# Side-chain replacements in a minibinder against a LysR family regulator

The target was a LysR family transcriptional regulator from Pseudomonas viridiflava, represented by a sequence that may cover only one domain. Its binding site was a largely helical surface of hydrophobic side chains, interspersed with polar and charged groups and bordered by loops.

Target sequence: MINHPQHKKYFAMRRLNLNHLHTFSLVIAHGSFSAAAERLHLTQPAVSLQVRQLEDQLNLRLIERVGKRLKPTSAGGALLQHISRTAAVVEDTLL

Starting binder sequence: SEERRNQISVALSMMDILRDLIDELEEALKESGSDEEVKEIKEKIKRARDAKKSLREFIKELSA

Folding the sequences together gives this model.
Amino acid sequence: MINHPQHKKYFAMRRLNLNHLHTFSLVIAHGSFSAAAERLHLTQPAVSLQVRQLEDQLNLRLIERVGKRLKPTSAGGALLQHISRTAAVVEDTLL
Amino acid sequence: SEERRNQISVALSMMDILRDLIDELEEALKESGSDEEVKEIKEKIKRARDAKKSLREFIKELSA
């Protein structure tokens, strides 16, 4: 089984990073990277990177800045409930 | 649209994850001994199936 760059795309689409999903949910809930970073005991750049990595994995923009605030994009808002529910089911099962 | 297609792809990926989880739980159910373990596994399967059904409906909405 060879790890080819095109196969990497399929793996990214079939695997969700639960930590990045949790981070995304907190950023939306608190409305800022810095507030989410405080709750996660991470730096703001680390939180921003996790959200960016999630967006790259999903090939979707999930968060946008409107003025001074972070809001979900149309795609992020539509998917948030489903992402959170799926992550909760998986996390509950693995623990 | 490209955005809509990507949303469907994400939803399908989550459904695949939930299907794999259900398959693993169903295998675990065959090997479970205690009534408490069986009950817990069945509840997890139900939650996974309900989440999968909600994703299926979401995909239908995006496809309409």

All structures and binding effects described here were computed, and none was measured.

The binder had 64 residues in two helices. From helix 1, V10 lay against target L58 and L79, M14 against target L16, H82, I83 and T86, and L18 and L21 along the target helix between T86 and T93. Helix 2 added nonpolar contacts and a salt bridge from R47 to target D92. Each round applied several replacements to the running best, initially this design. Residues belong to the binder unless identified as the target's.

## Round 1

V10->I/L18->F/L55->V was strongly disfavored by the calculation. V10 had rested on target L58 and L79, L18 on target T86 and V89, and L55 on target H82, but the variant could not be placed reliably. All three positions stayed hydrophobic, which suggested a problem of shape: isoleucine and phenylalanine added bulk, while valine shortened the reach from helix 2.

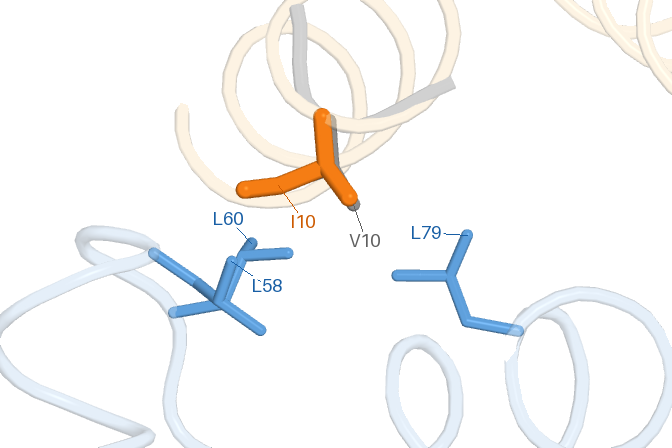
V10->I is shown with target L58, L60 and L79, with the old side chain gray, the new one orange and target residues blue. These views use one predicted model apiece and draw its polar contacts as dashes; the text counts only contacts that most of the models share.

## Round 2

With S13->L/S54->A, predicted affinity fell sharply. S13 had formed hydrogen bonds to the backbone of target M13 and R14, whereas S54 only grazed target H82 and R85. No dependable binding geometry emerged. A leucine side chain cannot form those bonds and may have crowded the target loop, although its effect was not isolated.

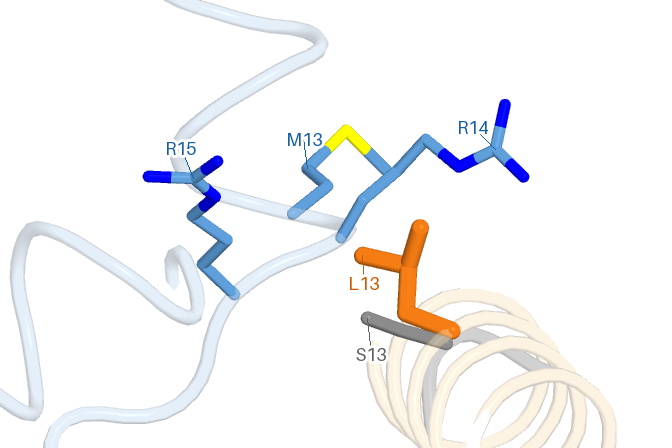
S13->L is shown beside target M13, R14 and R15.

## Round 3

N6->G/L21->M/K44->Y was predicted to be very harmful. N6 had hydrogen-bonded to the backbone of target N59 and leaned on target L60, L21 had met target V90 and T93, and K44 had also reached target T93. The new contacts were uncertain. Glycine removes the bonding amide and tends to destabilize helices, making it one plausible cause.

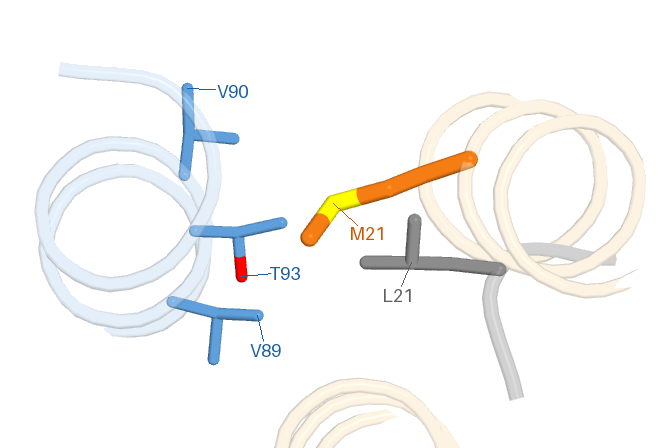
L21->M is drawn with target V89, V90 and T93.

## Round 4

The calculation weighed heavily against Q7->V/I17->E/S54->W. Q7 had touched target L60 and A75, and I17 target R15 and L16, but the variant had no well-defined position on the target. Glutamate may have put a charge where nonpolar packing was needed, and tryptophan may have been too large beside target H82 and R85.

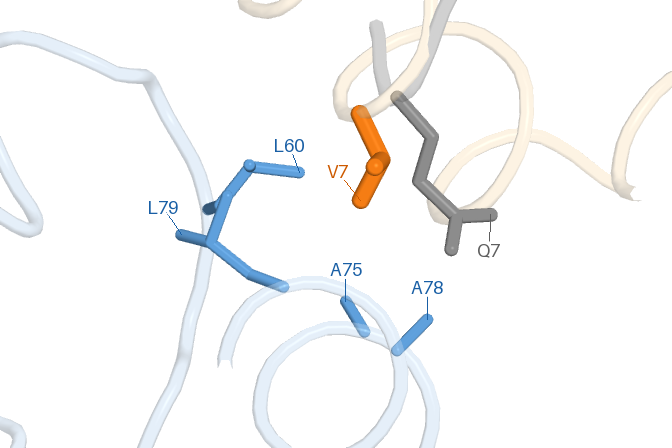
Q7->V appears with target L60, A75, A78 and L79.

## Round 5

Predicted affinity rose with S9->N/D20->E, which became the running best. Both positions lay on helix 1 at the margin of the interface. S9 had brushed target M13, while N9 made no persistent contact; D20 had lacked a stable partner, while the longer E20 just reached target Y10. These faint contacts did not explain the gain.

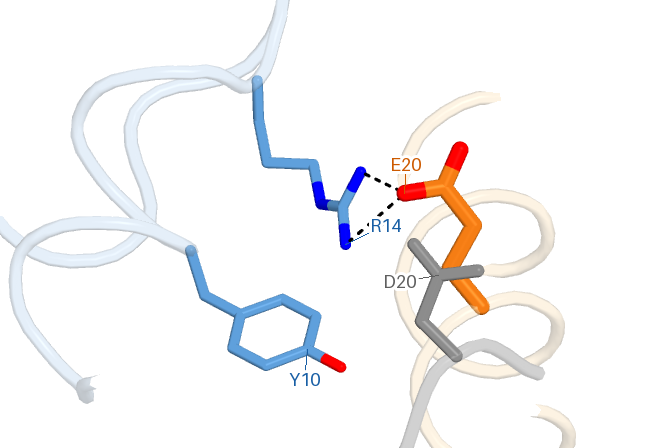
D20->E is shown with target Y10 and R14.

## Round 6

L18->M/E20->M/E24->M lowered predicted affinity greatly. L18 had sat against target T86 and V89, while E20 and E24 had only skimmed target Y10 and H4, respectively. The altered complex could not be modelled with confidence. A more flexible side chain at position 18, or the loss of two surface charges, could have been responsible.

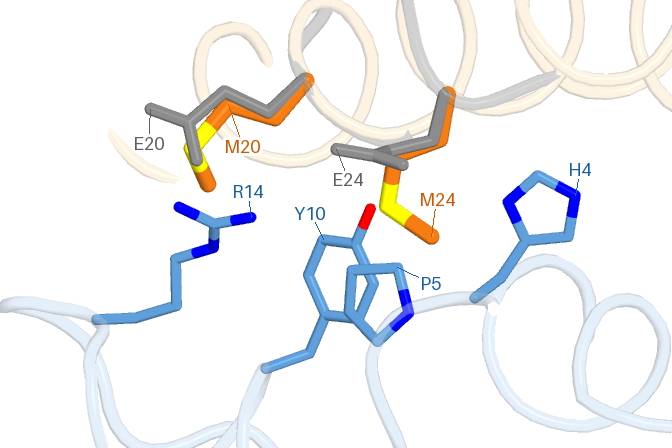
E24->M and E20->M are drawn with target H4, P5, Y10 and R14.

## Round 7

E20->R/K44->L/A48->I was strongly disfavored in the calculation. K44 had contacted target T93, with E20 just touching target Y10 and A48 just touching target V89. Without a reliable model of the variant, the cause remained open: the charge at position 20 was reversed, that at 44 was removed, and isoleucine may have overfilled the space at 48.

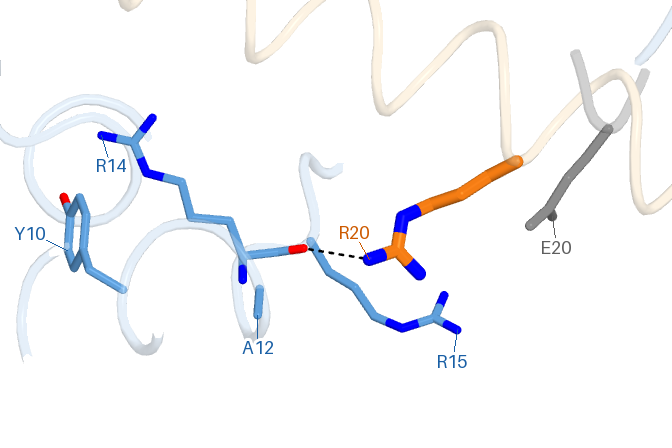
E20->R appears with target Y10, A12, R14 and R15.

## Round 8

A large fall in predicted affinity followed V10->I/M14->Y. In the running best, V10 lay on target L58 and M14 on target H82, I83 and T86; the variant gave no trustworthy arrangement. A rigid, hydroxyl-bearing ring may have fitted poorly in place of methionine. However, V10->I had also been present in round 1 and could have contributed both times.

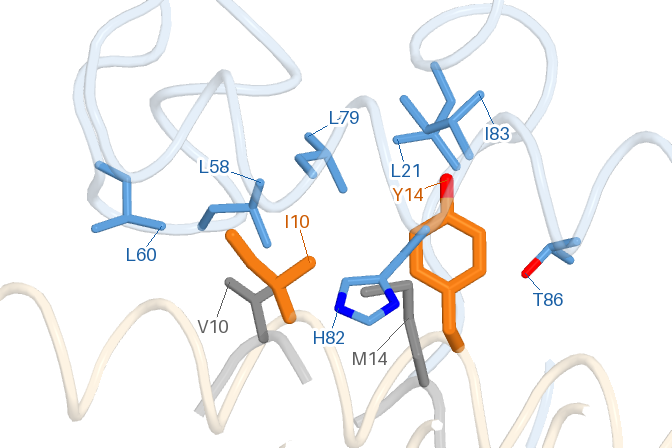
M14->Y and V10->I are shown among target L21, L58, L60, L79, H82, I83 and T86.

## Round 9

L18->V/L21->Y was predicted to do considerable harm. L18 had covered target T86 and V89, and L21 had met target Y10, V90 and T93. The contacts of their replacements could not be established. Shortening one leucine and enlarging the other probably spoiled the match to this stretch of target helix.

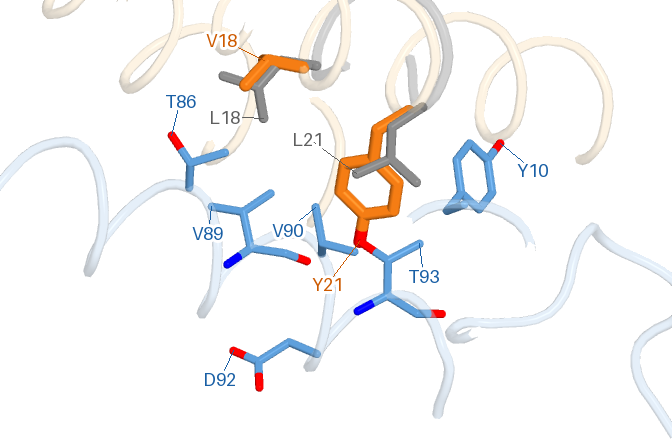
L21->Y and L18->V are drawn with target Y10, T86, V89, V90, D92 and T93.

## Round 10

Q7->I/M14->L/E20->D was favored by the calculation and became the running best. I7 kept the contacts of glutamine with target L60 and A75 and added target L79. L14 retained target H82, I83 and T86 and also reached target L16. Position 20 returned to aspartate and lost its faint contact with target Y10, while E3 ceased to touch target A75. Fuller hydrophobic packing at positions 7 and 14 was the likely benefit, though neither replacement was tested alone.

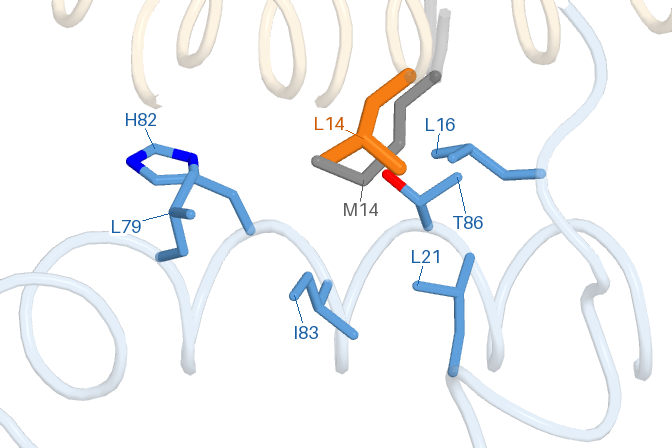
M14->L is shown among target L16, L21, L79, H82, I83 and T86.

## Round 11

L12->F/I17->M was predicted to be helpful, and both replacements were carried forward. I17, which by then rested on target L18, gave way to a methionine that lay against target L16 and L21. E3 also regained target A75. The longer, unbranched side chain may have settled better among these leucines. Position 12 had no lasting target contact before or after, but an indirect contribution from phenylalanine could not be excluded.

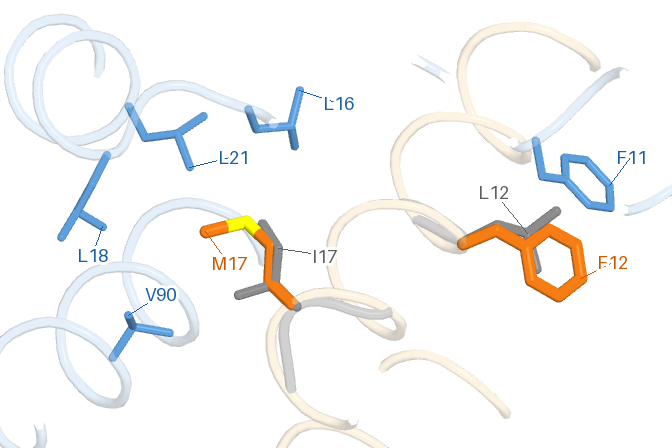
I17->M and L12->F appear with target F11, L16, L18, L21 and V90.

## Round 12

Predicted affinity dropped steeply with V10->M/F12->V/L18->N. M10 added target L60 and A78 to the valine's partners, target L58 and L79, and position 12 stayed out of contact. N18 exchanged packing against target T86 and V89 for a hydrogen bond to that threonine.

The binder also shifted. L14 gained target L79 and K44 engaged target D92, but E3 lost target A75, I7 lost target L79 and L14 lost target H82. The new contacts apparently did not compensate for the disturbed fit and the loss of nonpolar surface at position 18.

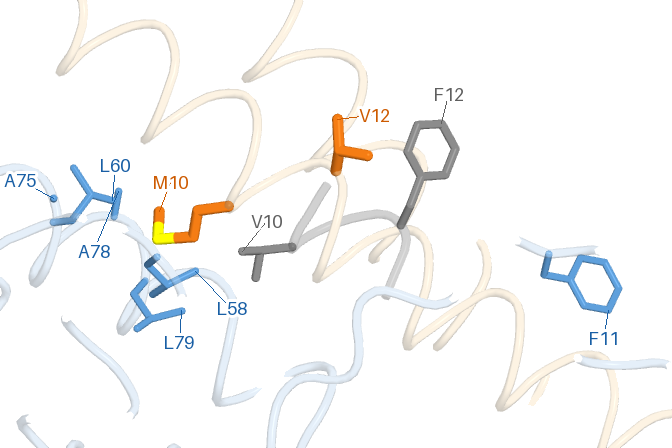
V10->M and F12->V are shown with target F11, L58, L60, A75, A78 and L79.

## Round 13

The calculation strongly disfavored S13->W/S54->Y. S13 now lay against target L16, and S54 lightly touched target H82 and R85; with aromatic rings in their place, no credible complex was obtained. Together with rounds 2 and 4, this suggested limited room at one or both serines.

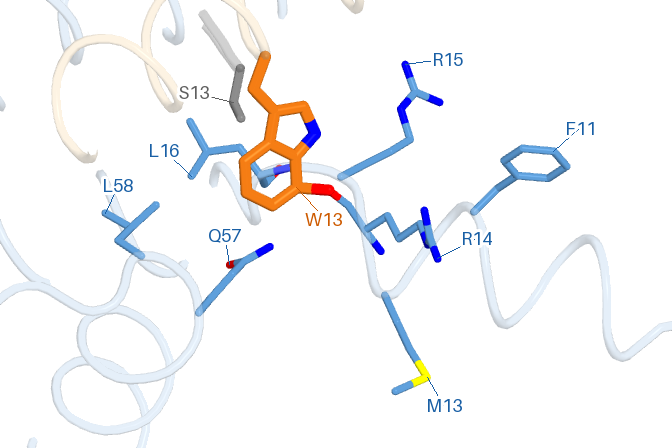
S13->W is drawn with target F11, M13, R14, R15, L16, Q57 and L58.

## Round 14

R5->I/N9->V/L55->Q caused a large loss of predicted affinity. Position 5 remained without a steady partner, V9 made firmer contact with target M13 than asparagine had, and Q55 kept the leucine's contact with target H82 while adding a hydrogen bond to target T86. These contacts did not account for the loss. Possible costs included partial burial of a polar amide and the lower helix propensity of the β-branched replacements.

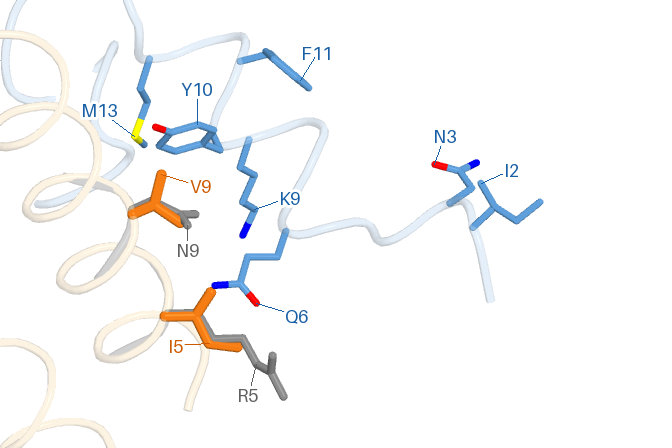
N9->V and R5->I appear with target I2, N3, Q6, K9, Y10, F11 and M13.

## Round 15

S13->G/R56->Q was predicted to be harmless but offered no gain, so the running best was retained. Glycine kept only a trace of the serine's contact with target L16, and position 56 did not engage the target in either form. The serine side chain therefore seemed to contribute little at this stage.

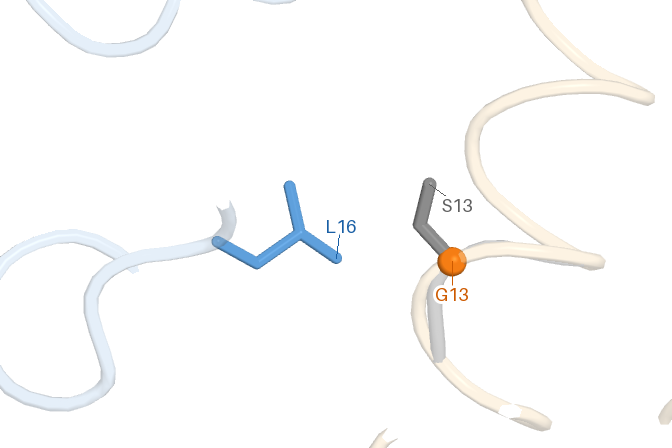
S13->G is shown beside target L16.

## Round 16

Predicted affinity was essentially unchanged by S13->A/E31->K/D50->E, which was not adopted. A13 preserved the contact with target L16 and added target M13. Position 31 stayed clear of the target, and E50, like D50, only grazed target R85. Small size appeared to matter more at position 13 than the hydroxyl group.

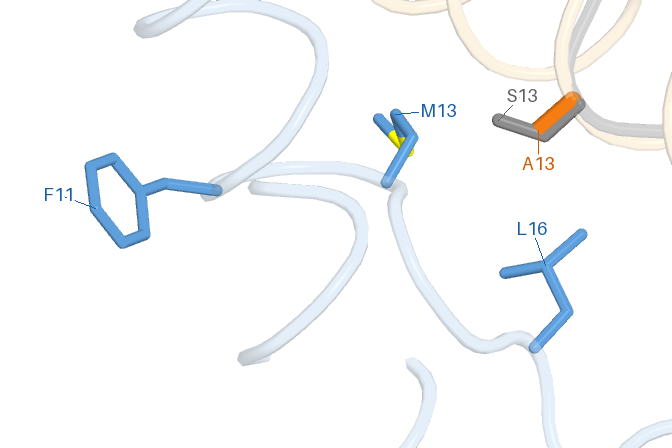
S13->A is drawn with target F11, M13 and L16.

## Round 17

The calculation was about neutral toward L21->H/K52->I, leaving the running best in place. L21 had contacted target V89, V90 and T93; histidine kept the two valines and hydrogen-bonded to the backbone of target V89. K44 lost target T93, and position 52 remained uninvolved. The new bond may have offset the reduced packing.

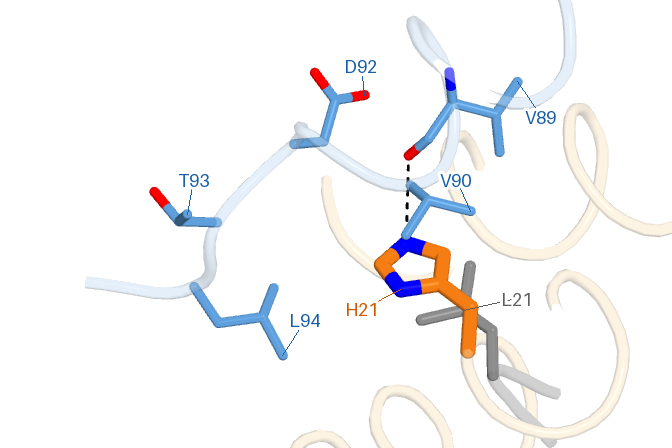
L21->H appears with target V89, V90, D92, T93 and L94.

## Round 18

With E2->M/L14->M/D50->W, predicted affinity fell. M2 gave up the glutamate's hydrogen bond to target N59, and M14 kept target H82, I83 and T86 but lost target L16. D50 had brushed target R85, whereas W50 had no stable partner, although S54 gained a hydrogen bond to that arginine. The result agreed with the preference for leucine at position 14 inferred in round 10, but the other replacements may have shared the cost.

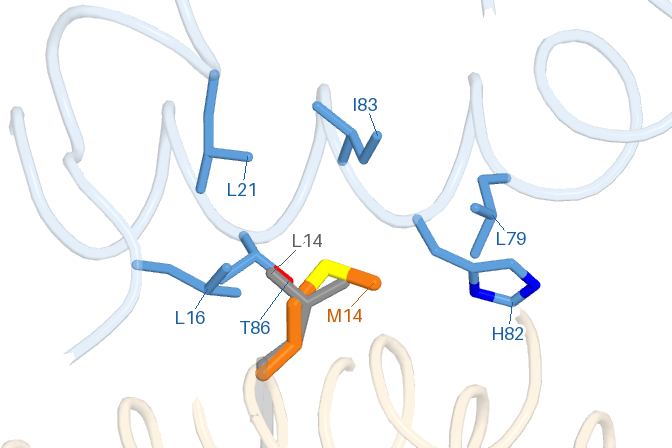
L14->M is shown among target L16, L21, L79, H82, I83 and T86.

## The final design and the preferences of the target

The best design overall came from round 11, and its predicted binding was far better than that of the start. It carried Q7->I/S9->N/L12->F/M14->L/I17->M.

Final binder sequence: SEERRNIINVAFSLMDMLRDLIDELEEALKESGSDEEVKEIKEKIKRARDAKKSLREFIKELSA

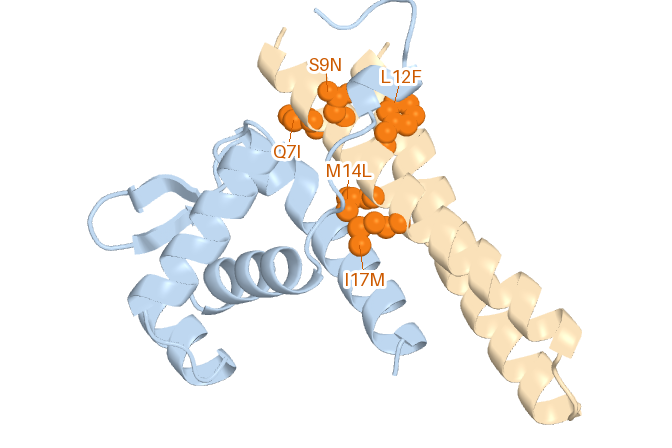
The final complex is shown with the target pale blue, the binder pale orange and the side chains that differ from the start as orange spheres.

The predictions favored a hydrophobic stripe of moderately sized side chains along helix 1. This comprised isoleucine at 7 against target L60, A75 and L79; valine at 10 against target L58 and L79; leucine at 14 against target L16, H82, I83 and T86; and methionine at 17 against target L16 and L21. Leucines at 18, 21 and 25 continued the stripe from target T86 to T93, with histidine tolerated at 21.

Helix 2 supported it through K44 on target T93, A51 on target R85, L55 on target H82, and F58 on target A78, L79 and H82. Polar links flanked this core, with E2 and N6 hydrogen-bonding to target N59 and R47 pairing with target D92. Several of these residues, including R47 and F58, were never varied, so their importance was inferred from contacts alone.

Because replacements came in groups, preferences at single positions remained tentative. The calculations favored keeping position 13 small, as serine, alanine or glycine, and disfavored variants that enlarged V10, replaced L18 or L55, put tyrosine at 14 or 21, charged position 17, or placed an aromatic ring at 54. Overall, they favored closely fitted nonpolar packing over extra bulk or hydrogen bonds gained at its expense.